Side-chain swaps in a minibinder against the ribonuclease P protein

The target is the protein component of bacterial ribonuclease P, the enzyme that matures the 5′ ends of transfer RNAs.

Target sequence: MKQTFPKKEHLKRKKILDKLFAEKNKISAYPLLLFYVETSLPEEEVQIQAGVSVAKRNHKLAVIRNRIKRLMREVYRKNKTQFQTNDKTYAFMFIYTGREVPVIDELEKAMVKLITKFNTKVTSENQNTPL

Starting minibinder, 71 residues: QPLVTKEELAEIFEGEKEVSGESYDLLYRFLRQQGIEISEDVEFKIAIVIEAKDEFKSASEMIDYILKVVQ

Co-folded model of the target and the binder:
């Protein structure tokens, strides 16, 4: 089945940015950093709205930052169904913090590690009690 | 070094589809003029806000928002 990343799943609202900055929920798997918040989303069928960004400190050229963002979106698109949201909705913002232009395999390994960390953290927070 | 005004910075950002490295440097200079240290956390917040720049009605509104969240 083809994985897509349609516009309705892209992080869009300034109101959501307010929540992201207030909640301070972060998960790191170098060279990726994930900021996230549980929040209502405008589309009922959408579980995650996500954005990608590249810190300017190491990548001054916009064309390079845009290439890295395209790679990040592709890796997210391929792996996004592995995030266990447990019927909650989230806003995500991924940041690339590496000093070099990544290869896609490096980003995919980091994304999988982020997913594992996210799933562990939110499963604990949801207080599900599997026996 | 000449001071960067918010109005000058907003005009530059309004004229760009993609924020250039030079425009980022001007933004950092403007923030330093306001007494803001450009830490790693501040850089992350700026990157997040600039990624969402289309959600703002103007570059001036975006710059005001950046000032709010980095202080």
């Amino acid at each position: 089945m083809k994985q897509t990343f349609p516009k309705k799943e892209h992080l869009k609202r300034k109101k959501i940015l307010d929540k992201l900055f207030a909640e301070k929920n972060k998960i790191s798997a170098y060279p990726l950093l994930l900021f996230y918040v549980e929040t209502s989303l405008p589309e009922e069928e959408v579980q995650i709205q996500a954005g990608v960004s590249v810190a300017k400190r190491n990548h001054k050229l916009a064309v390079i930052r845009n290439r890295i963002k395209r790679l990040m979106r592709e890796v997210y698109r391929k792996n996004k169904t592995q995030f266990q949201t447990n019927d909650k909705t989230y806003a995500f913002m991924f940041i690339y913090t590496g000093r070099e232009v990544p290869v896609i395999d490096e980003l995919e390994k980091a994304m999988v590690k982020l997913i594992t960390k996210f799933n562990t953290k939110v499963t604990s927070e949801n207080q599900n009690t599997p026996l | 070094q000449p001071l960067v005004t918010k109005e000058e910075l907003a005009e530059i950002f309004e004229g760009e589809k993609e924020v250039s490295g030079e425009s980022y440097d001007l933004l950092y200079r403007f923030l330093r003029q306001q007494g803001i240290e450009i830490s790693e956390d501040v850089e992350f917040k700026i990157a997040i806000v600039i990624e969402a720049k289309d959600e703002f009605k103007s570059a001036s509104e975006m710059i005001d928002y950046i000032l709010k969240v980095v202080q």

The target site combines a hydrophobic patch, including L17, F21, L33, F35, M93 and I95, with many basic residues, among them K12, K14, K56, R57 and R65. All structures and changes in binding described here come from computation, not experiment. Each variant is made from the best design so far, called the parent, and replaces it only if predicted to bind better.

1. The E43K swap reverses a charge in binder helix 3, where the glutamate forms a salt bridge with target R57 and hydrogen-bonds to its backbone. Compared with the parent, E43K is predicted to reduce affinity. The lysine finds no stable partner, probably because the arginine that attracted the glutamate now repels it.

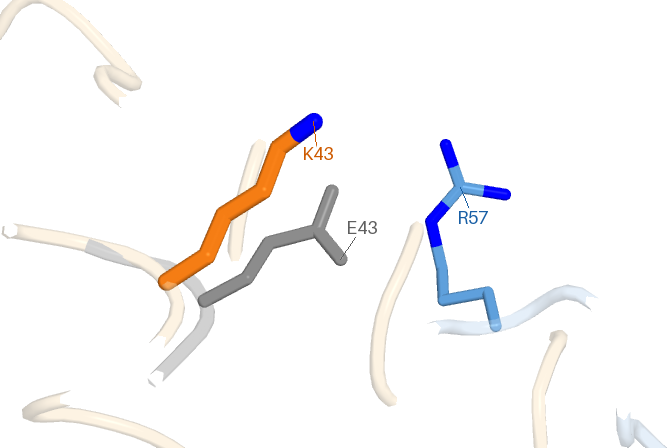
E43K beside target R57, with the old side chain gray, the new one orange and the target residue blue. Here and below, any dashes link polar atoms that lie close in one sampled model; the text counts only contacts that most of the models share.

2. S39N alters a binder loop serine that only grazes target R57. The prediction is no change from the parent. The asparagine makes no lasting contact, suggesting that this position contributes little, and the serine stays.

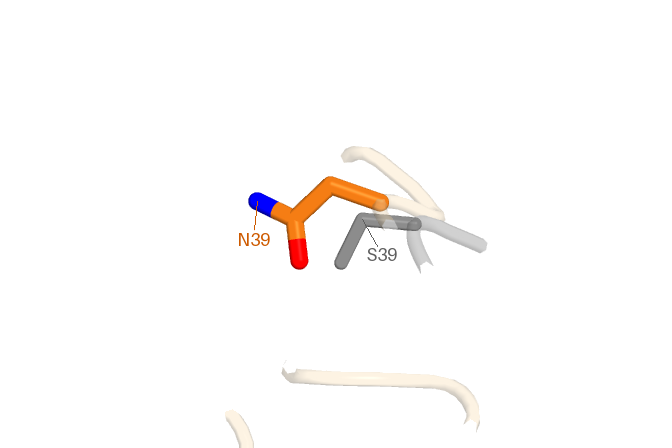
S39N, with no target residue near enough to draw.

3. E43H replaces the glutamate paired with target R57 by histidine. Relative to the parent, predicted binding deteriorates. The ring lies against target A55, K56 and R57, but the salt bridge and hydrogen bond are gone. Together with E43K, this suggests that packing here cannot substitute for a negative charge.

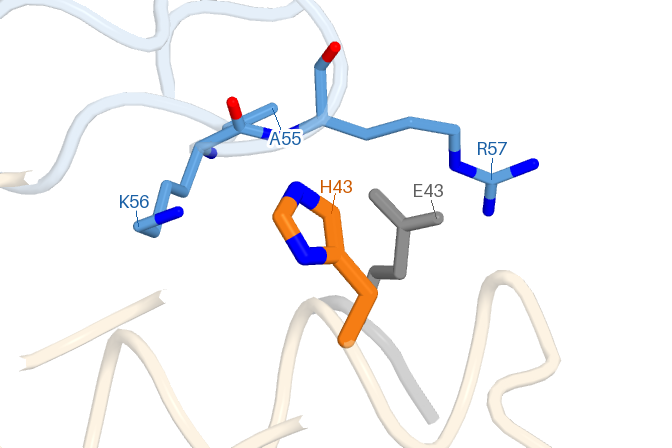
E43H with target A55, K56 and R57.

4. E18N and Y65A are made together. Binder E18, in a loop, hydrogen-bonds to target N66, while Y65 in binder helix 4 touches target K14, L17, D18 and F21 and hydrogen-bonds to D18. The modelled interaction loses much of the parent's strength. The variant cannot be placed reliably on the target, so its contacts are unknown. Losing the well-connected tyrosine is a plausible cause, but neither swap is tested alone.

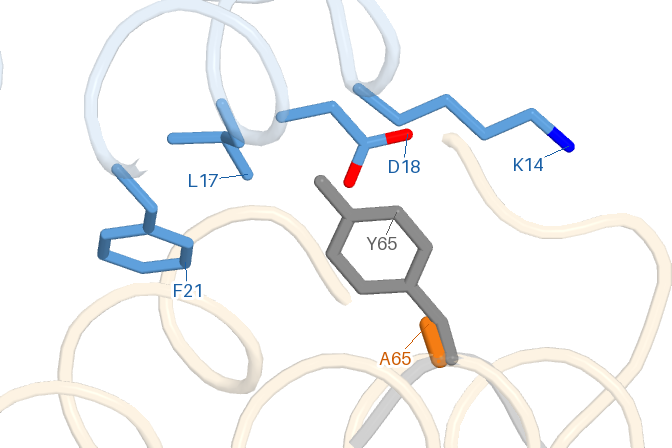
Y65A with target K14, L17, D18 and F21.

5. A52I enlarges an alanine in binder helix 3 that scarcely reaches target L17. The swap is predicted to enhance affinity over the parent. Isoleucine rests against target K12 and L17, and binder I48 also gains contact with that leucine. The branched hydrophobic side chain probably fills space that alanine leaves empty. A52I is carried forward.

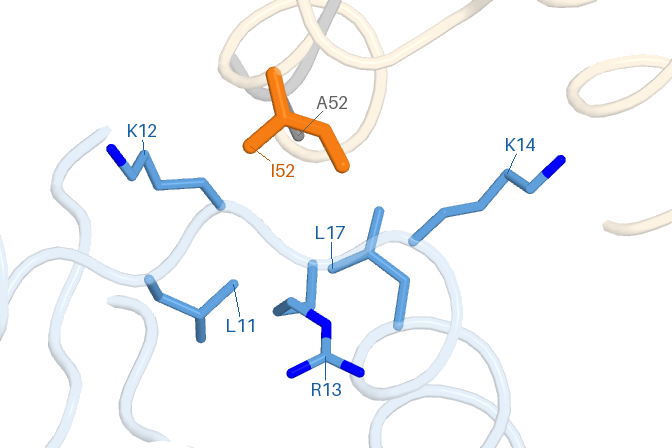
A52I among target L11, K12, R13, K14 and L17.

6. E55W places tryptophan in binder helix 3, where the glutamate leans on target K12. The computed result is a large regression from the parent. The indole touches target L11, K12, R13, K14 and L17, but binder I52 loses target K12 and binder Y65 loses its hydrogen bond to the backbone of target D18. The ring may disturb its neighbors, and the swap also removes an acid from a basic area.

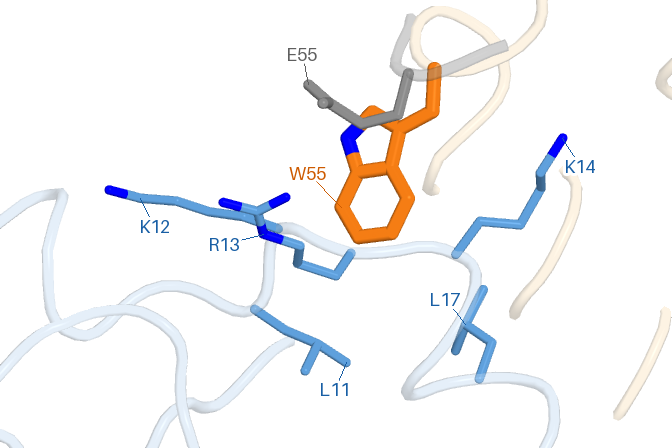
E55W with target L11, K12, R13, K14 and L17.

7. E55D shortens the same glutamate, next to target K12, by one methylene. Relative to the parent, predicted binding improves. Aspartate contacts target K12, R13 and K14 and hydrogen-bonds to the K14 backbone. The shorter chain seems to position its carboxylate better while keeping the complementary charge. E55D joins A52I in the parent.

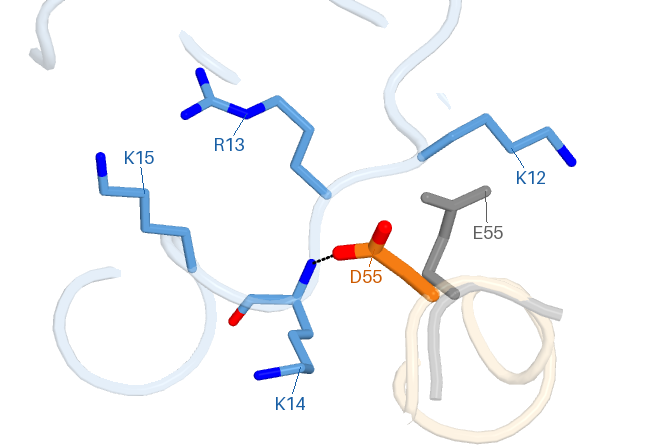
E55D with target K12, R13, K14 and K15.

8. V49Y replaces a valine in binder helix 3 that sits against target F21. The modelled interaction is far weaker than the parent's. Tyrosine touches target L17 and F21 and hydrogen-bonds to target D18, but binder F56 and Y65 both lose contact with L17. The new ring probably competes for space that these residues already use well.

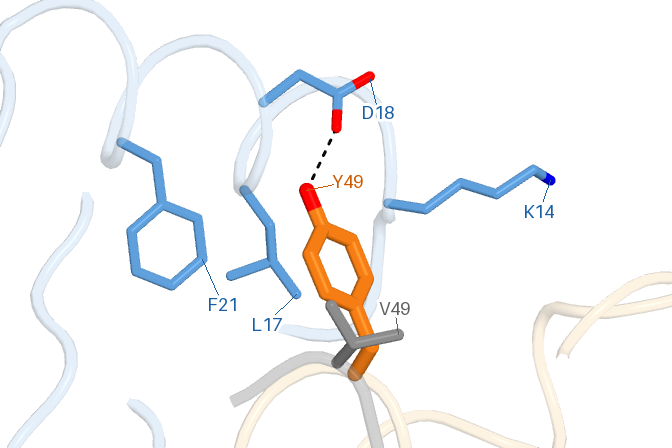
V49Y with target K14, L17, D18 and F21.

9. K45Q removes the charge of a lysine in binder helix 3 that also touches target F21. The swap is predicted to preserve the parent's affinity. Glutamine keeps that contact, which probably depends on the methylene groups common to both side chains. The parent retains lysine.

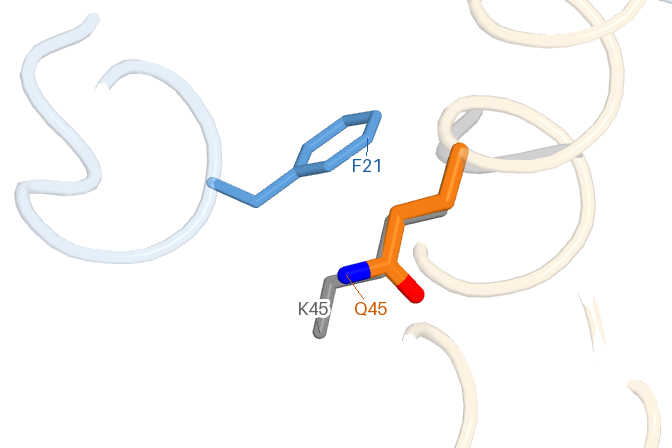
K45Q beside target F21.

10. E43W and K45R change the binder's salt-bridge partner for target R57 and its lysine on target F21. The pair is a predicted regression from the parent. Each new residue touches the same target residue as before, but the salt bridge disappears. That loss fits the other swaps at position 43, although an effect of K45R cannot be excluded.

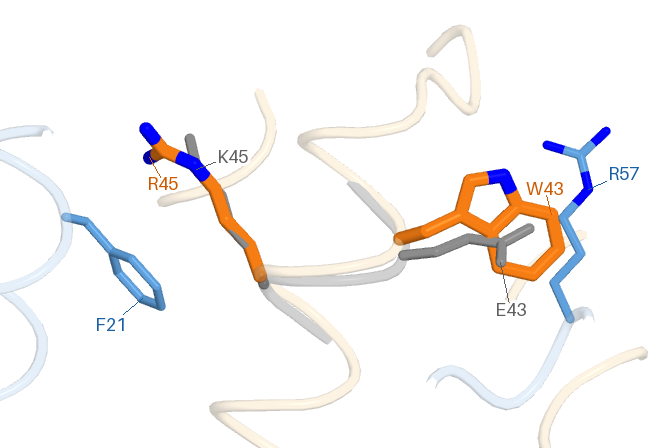
E43W and K45R with target R57 and F21.

11. F56Q puts an amide in place of a binder loop phenylalanine that covers target K14 and L17. Relative to the parent, computed binding deteriorates sharply. Glutamine holds no steady contact, and the salt bridge from binder K68 to target D18 is lost. The ring probably anchors this loop against the leucine and the nonpolar stem of the lysine.

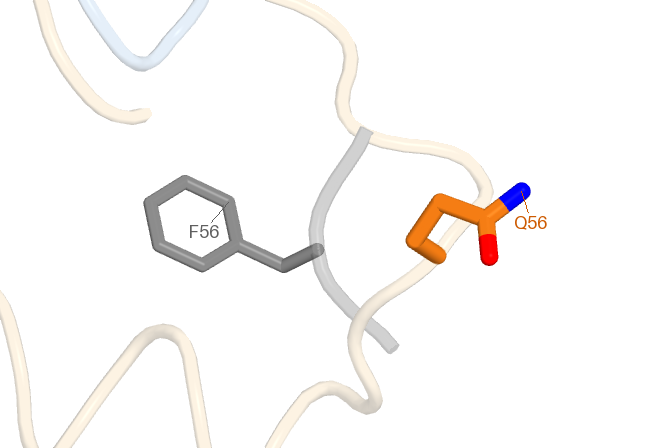
F56Q, with the old binder superimposed on the new pose and no target residue near enough to draw.

12. V49M offers a longer, flexible side chain in place of the valine against target F21. The modelled interaction loses strength against the parent. Methionine touches the same residue, so the contacts do not explain the decline. Taken with V49Y, it suggests a preference for a compact side chain.

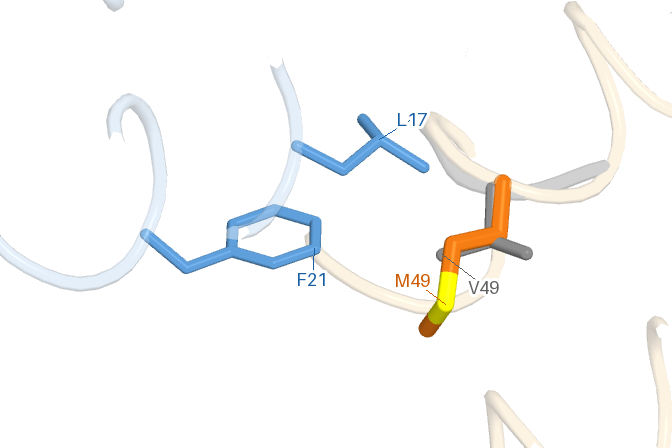
V49M with target L17 and F21.

13. I48F changes an isoleucine in binder helix 3 that meets target F21, F35, M93 and I95. Compared with the parent, affinity is predicted to stay about level. Phenylalanine keeps those partners and adds target L17, L20 and S53, while binder A47, D55 and F56 each lose an interaction. The gains and losses may cancel, and isoleucine stays.

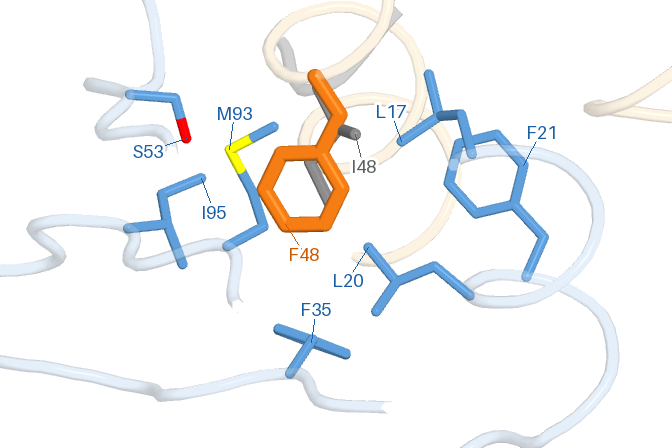
I48F among target L17, L20, F21, F35, S53, M93 and I95.

14. I38D introduces an acid at a binder loop position with no persistent target contact. The computed result is essentially no change from the parent. Aspartate also finds no partner and is not kept. Negative charge apparently offers little unless it is placed near the target's basic groups.

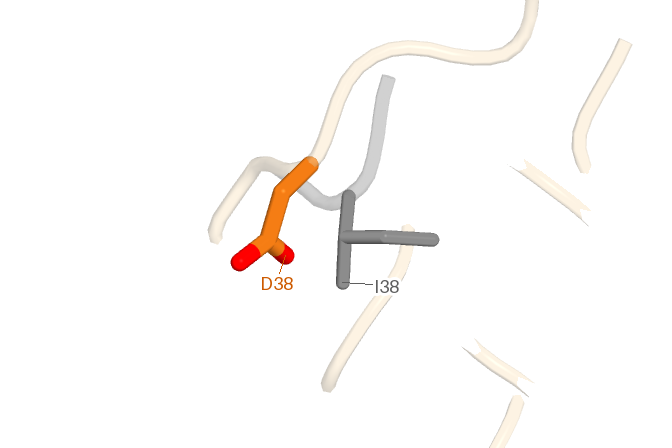
I38D, with no target residue close enough to show.

15. F56E exchanges the loop phenylalanine on target K14 and L17 for glutamate. Relative to the parent, predicted binding deteriorates greatly. Glutamate makes no stable contact, and binder D55 loses its hold on target K12, R13 and the K14 backbone. As with F56Q, the likely cause is lost hydrophobic packing, which even a complementary charge does not replace.

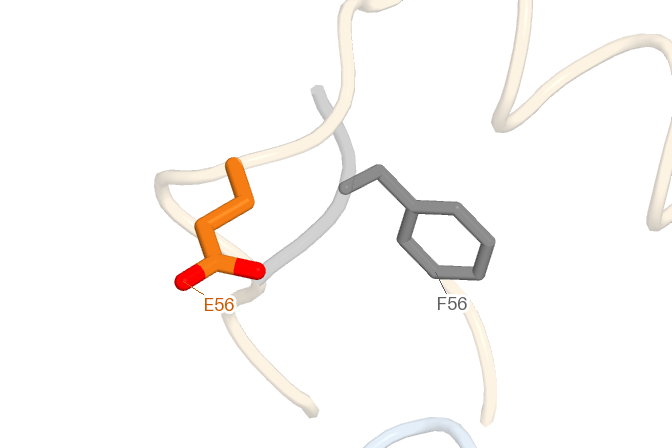
F56E, with the old binder overlaid on the new pose and no target residue close enough to show.

16. V19P and F44Y are made together. The backbone of binder loop residue V19 hydrogen-bonds to target R65, and F44 in binder helix 3 lies on target L33, F35, I95 and T97. The modelled interaction gains strength over the parent. Proline keeps the hydrogen bond, tyrosine adds target A55 to the ring's partners, and binder E18 gains contact with target A62 and a salt bridge to R65. Proline may stiffen the loop and tyrosine may fit more fully, but their contributions cannot be separated. Both are carried forward.

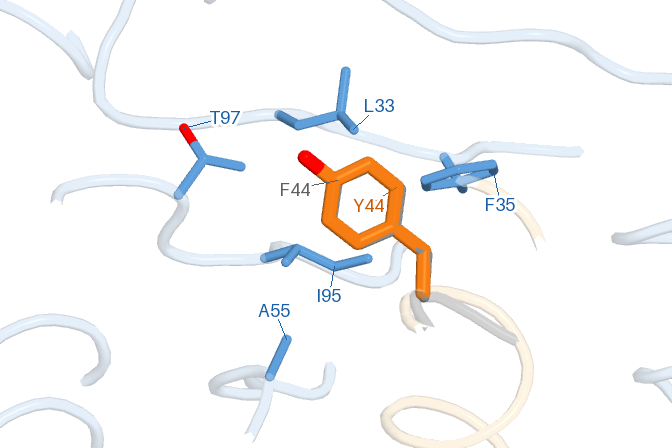
F44Y with target L33, F35, A55, I95 and T97.

17. Y24F removes the hydroxyl from a tyrosine in binder helix 2 that rests against target K56 and R65. Compared with the parent, it is predicted to reduce affinity. Phenylalanine keeps both partners, so the contacts give no clear explanation. The more polar ring may better suit these charged surroundings.

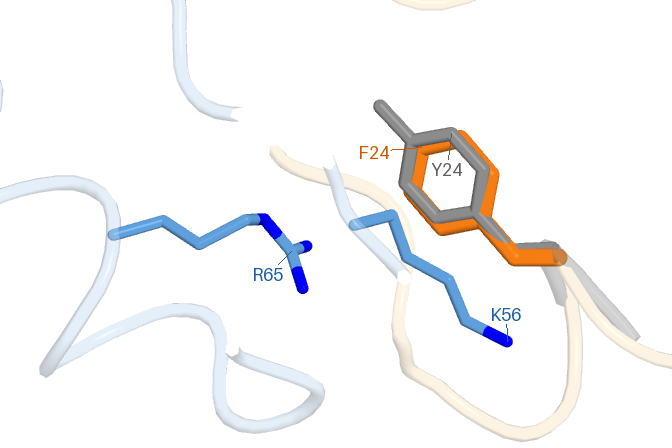
Y24F with target K56 and R65.

18. Y44W and D55W introduce two tryptophans. Binder Y44 contacts target L33, F35, A55, I95 and T97, while binder D55 lies along target K12 to K14 and hydrogen-bonds to the backbone there. The prediction is a large regression from the parent. Binder W44 loses target A55, and binder W55 touches target L11, K12 and R13 without the hydrogen bond. The earlier E55W result casts suspicion on position 55, though Y44W may contribute.

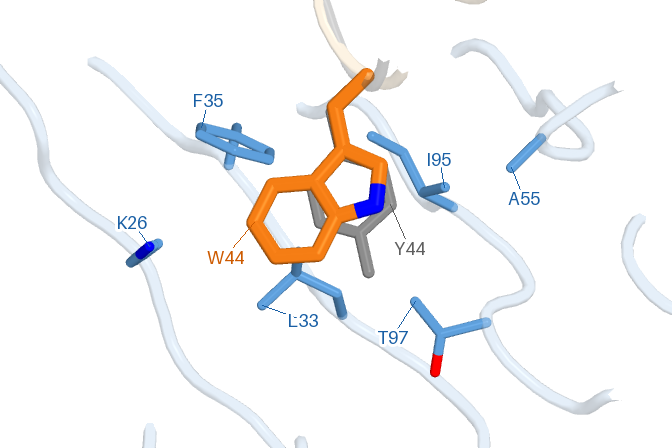
Y44W with target K26, L33, F35, A55, I95 and T97.

19. Y24E and A47L replace the tyrosine against target K56 and R65 and an alanine in binder helix 3 against target A55. The modelled interaction loses strength against the parent. Leucine still touches A55, but glutamate keeps only K56, and binder E18 loses its interactions with target A62, R65 and N66. Removing the ring may loosen this region, although neither swap is isolated.

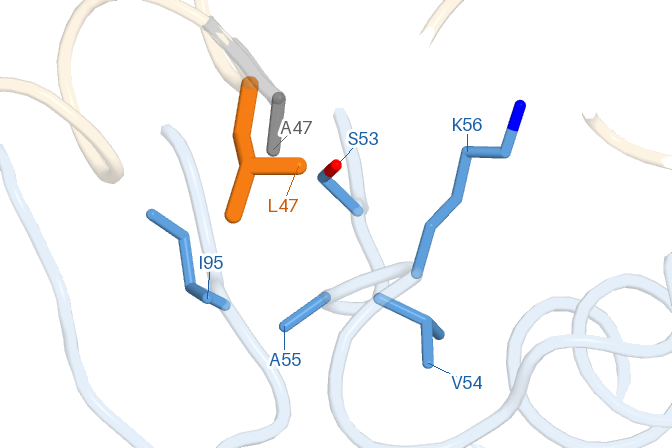
A47L with target S53, V54, A55, K56 and I95.

The best design is variant 16, which carries V19P, F44Y, A52I and E55D. It is predicted to bind far better than the starting design, and its interface is modelled with confidence.

Final sequence: QPLVTKEELAEIFEGEKEPSGESYDLLYRFLRQQGIEISEDVEYKIAIVIEIKDDFKSASEMIDYILKVVQ

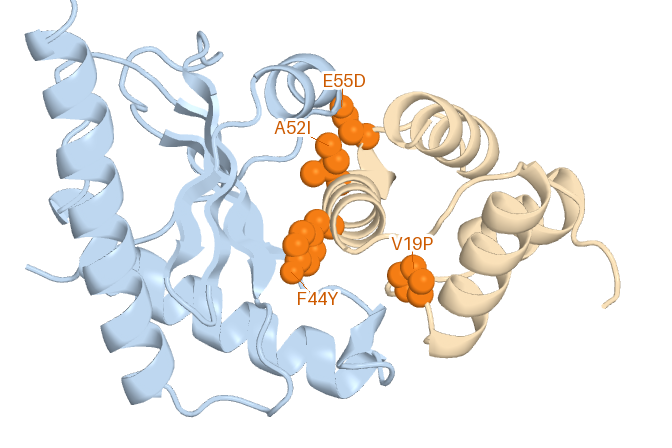
The final complex, with the target pale blue, the binder pale orange and the side chains that differ from the start as orange spheres.

The predictions favor a binder whose helix 3 covers the target's hydrophobic patch with well-fitted side chains: an aromatic ring at 44, isoleucine or phenylalanine at 48, compact valine at 49 and isoleucine at 52, followed by phenylalanine in the loop at 56. Tyrosine at 44 is favored in combination with proline at 19. Binder Y65 also appears worth keeping, although the evidence comes from a double swap.

Around this core, the predictions favor precisely placed polar groups: glutamate at 43 facing target R57, aspartate at 55 reaching the backbone of target K14, and tyrosine at 24 against target K56 and R65. Binder E18, D25, E51 and E61 supply salt bridges to the basic surface in the final model. Binder positions 38, 39 and 45 tolerate the single swaps tried, with no predicted gain. The changes to avoid in the binder are removing the acid at 43, making 56 polar, and adding bulk at 49 or 55, where a larger side chain can touch more of the target and still lower predicted affinity.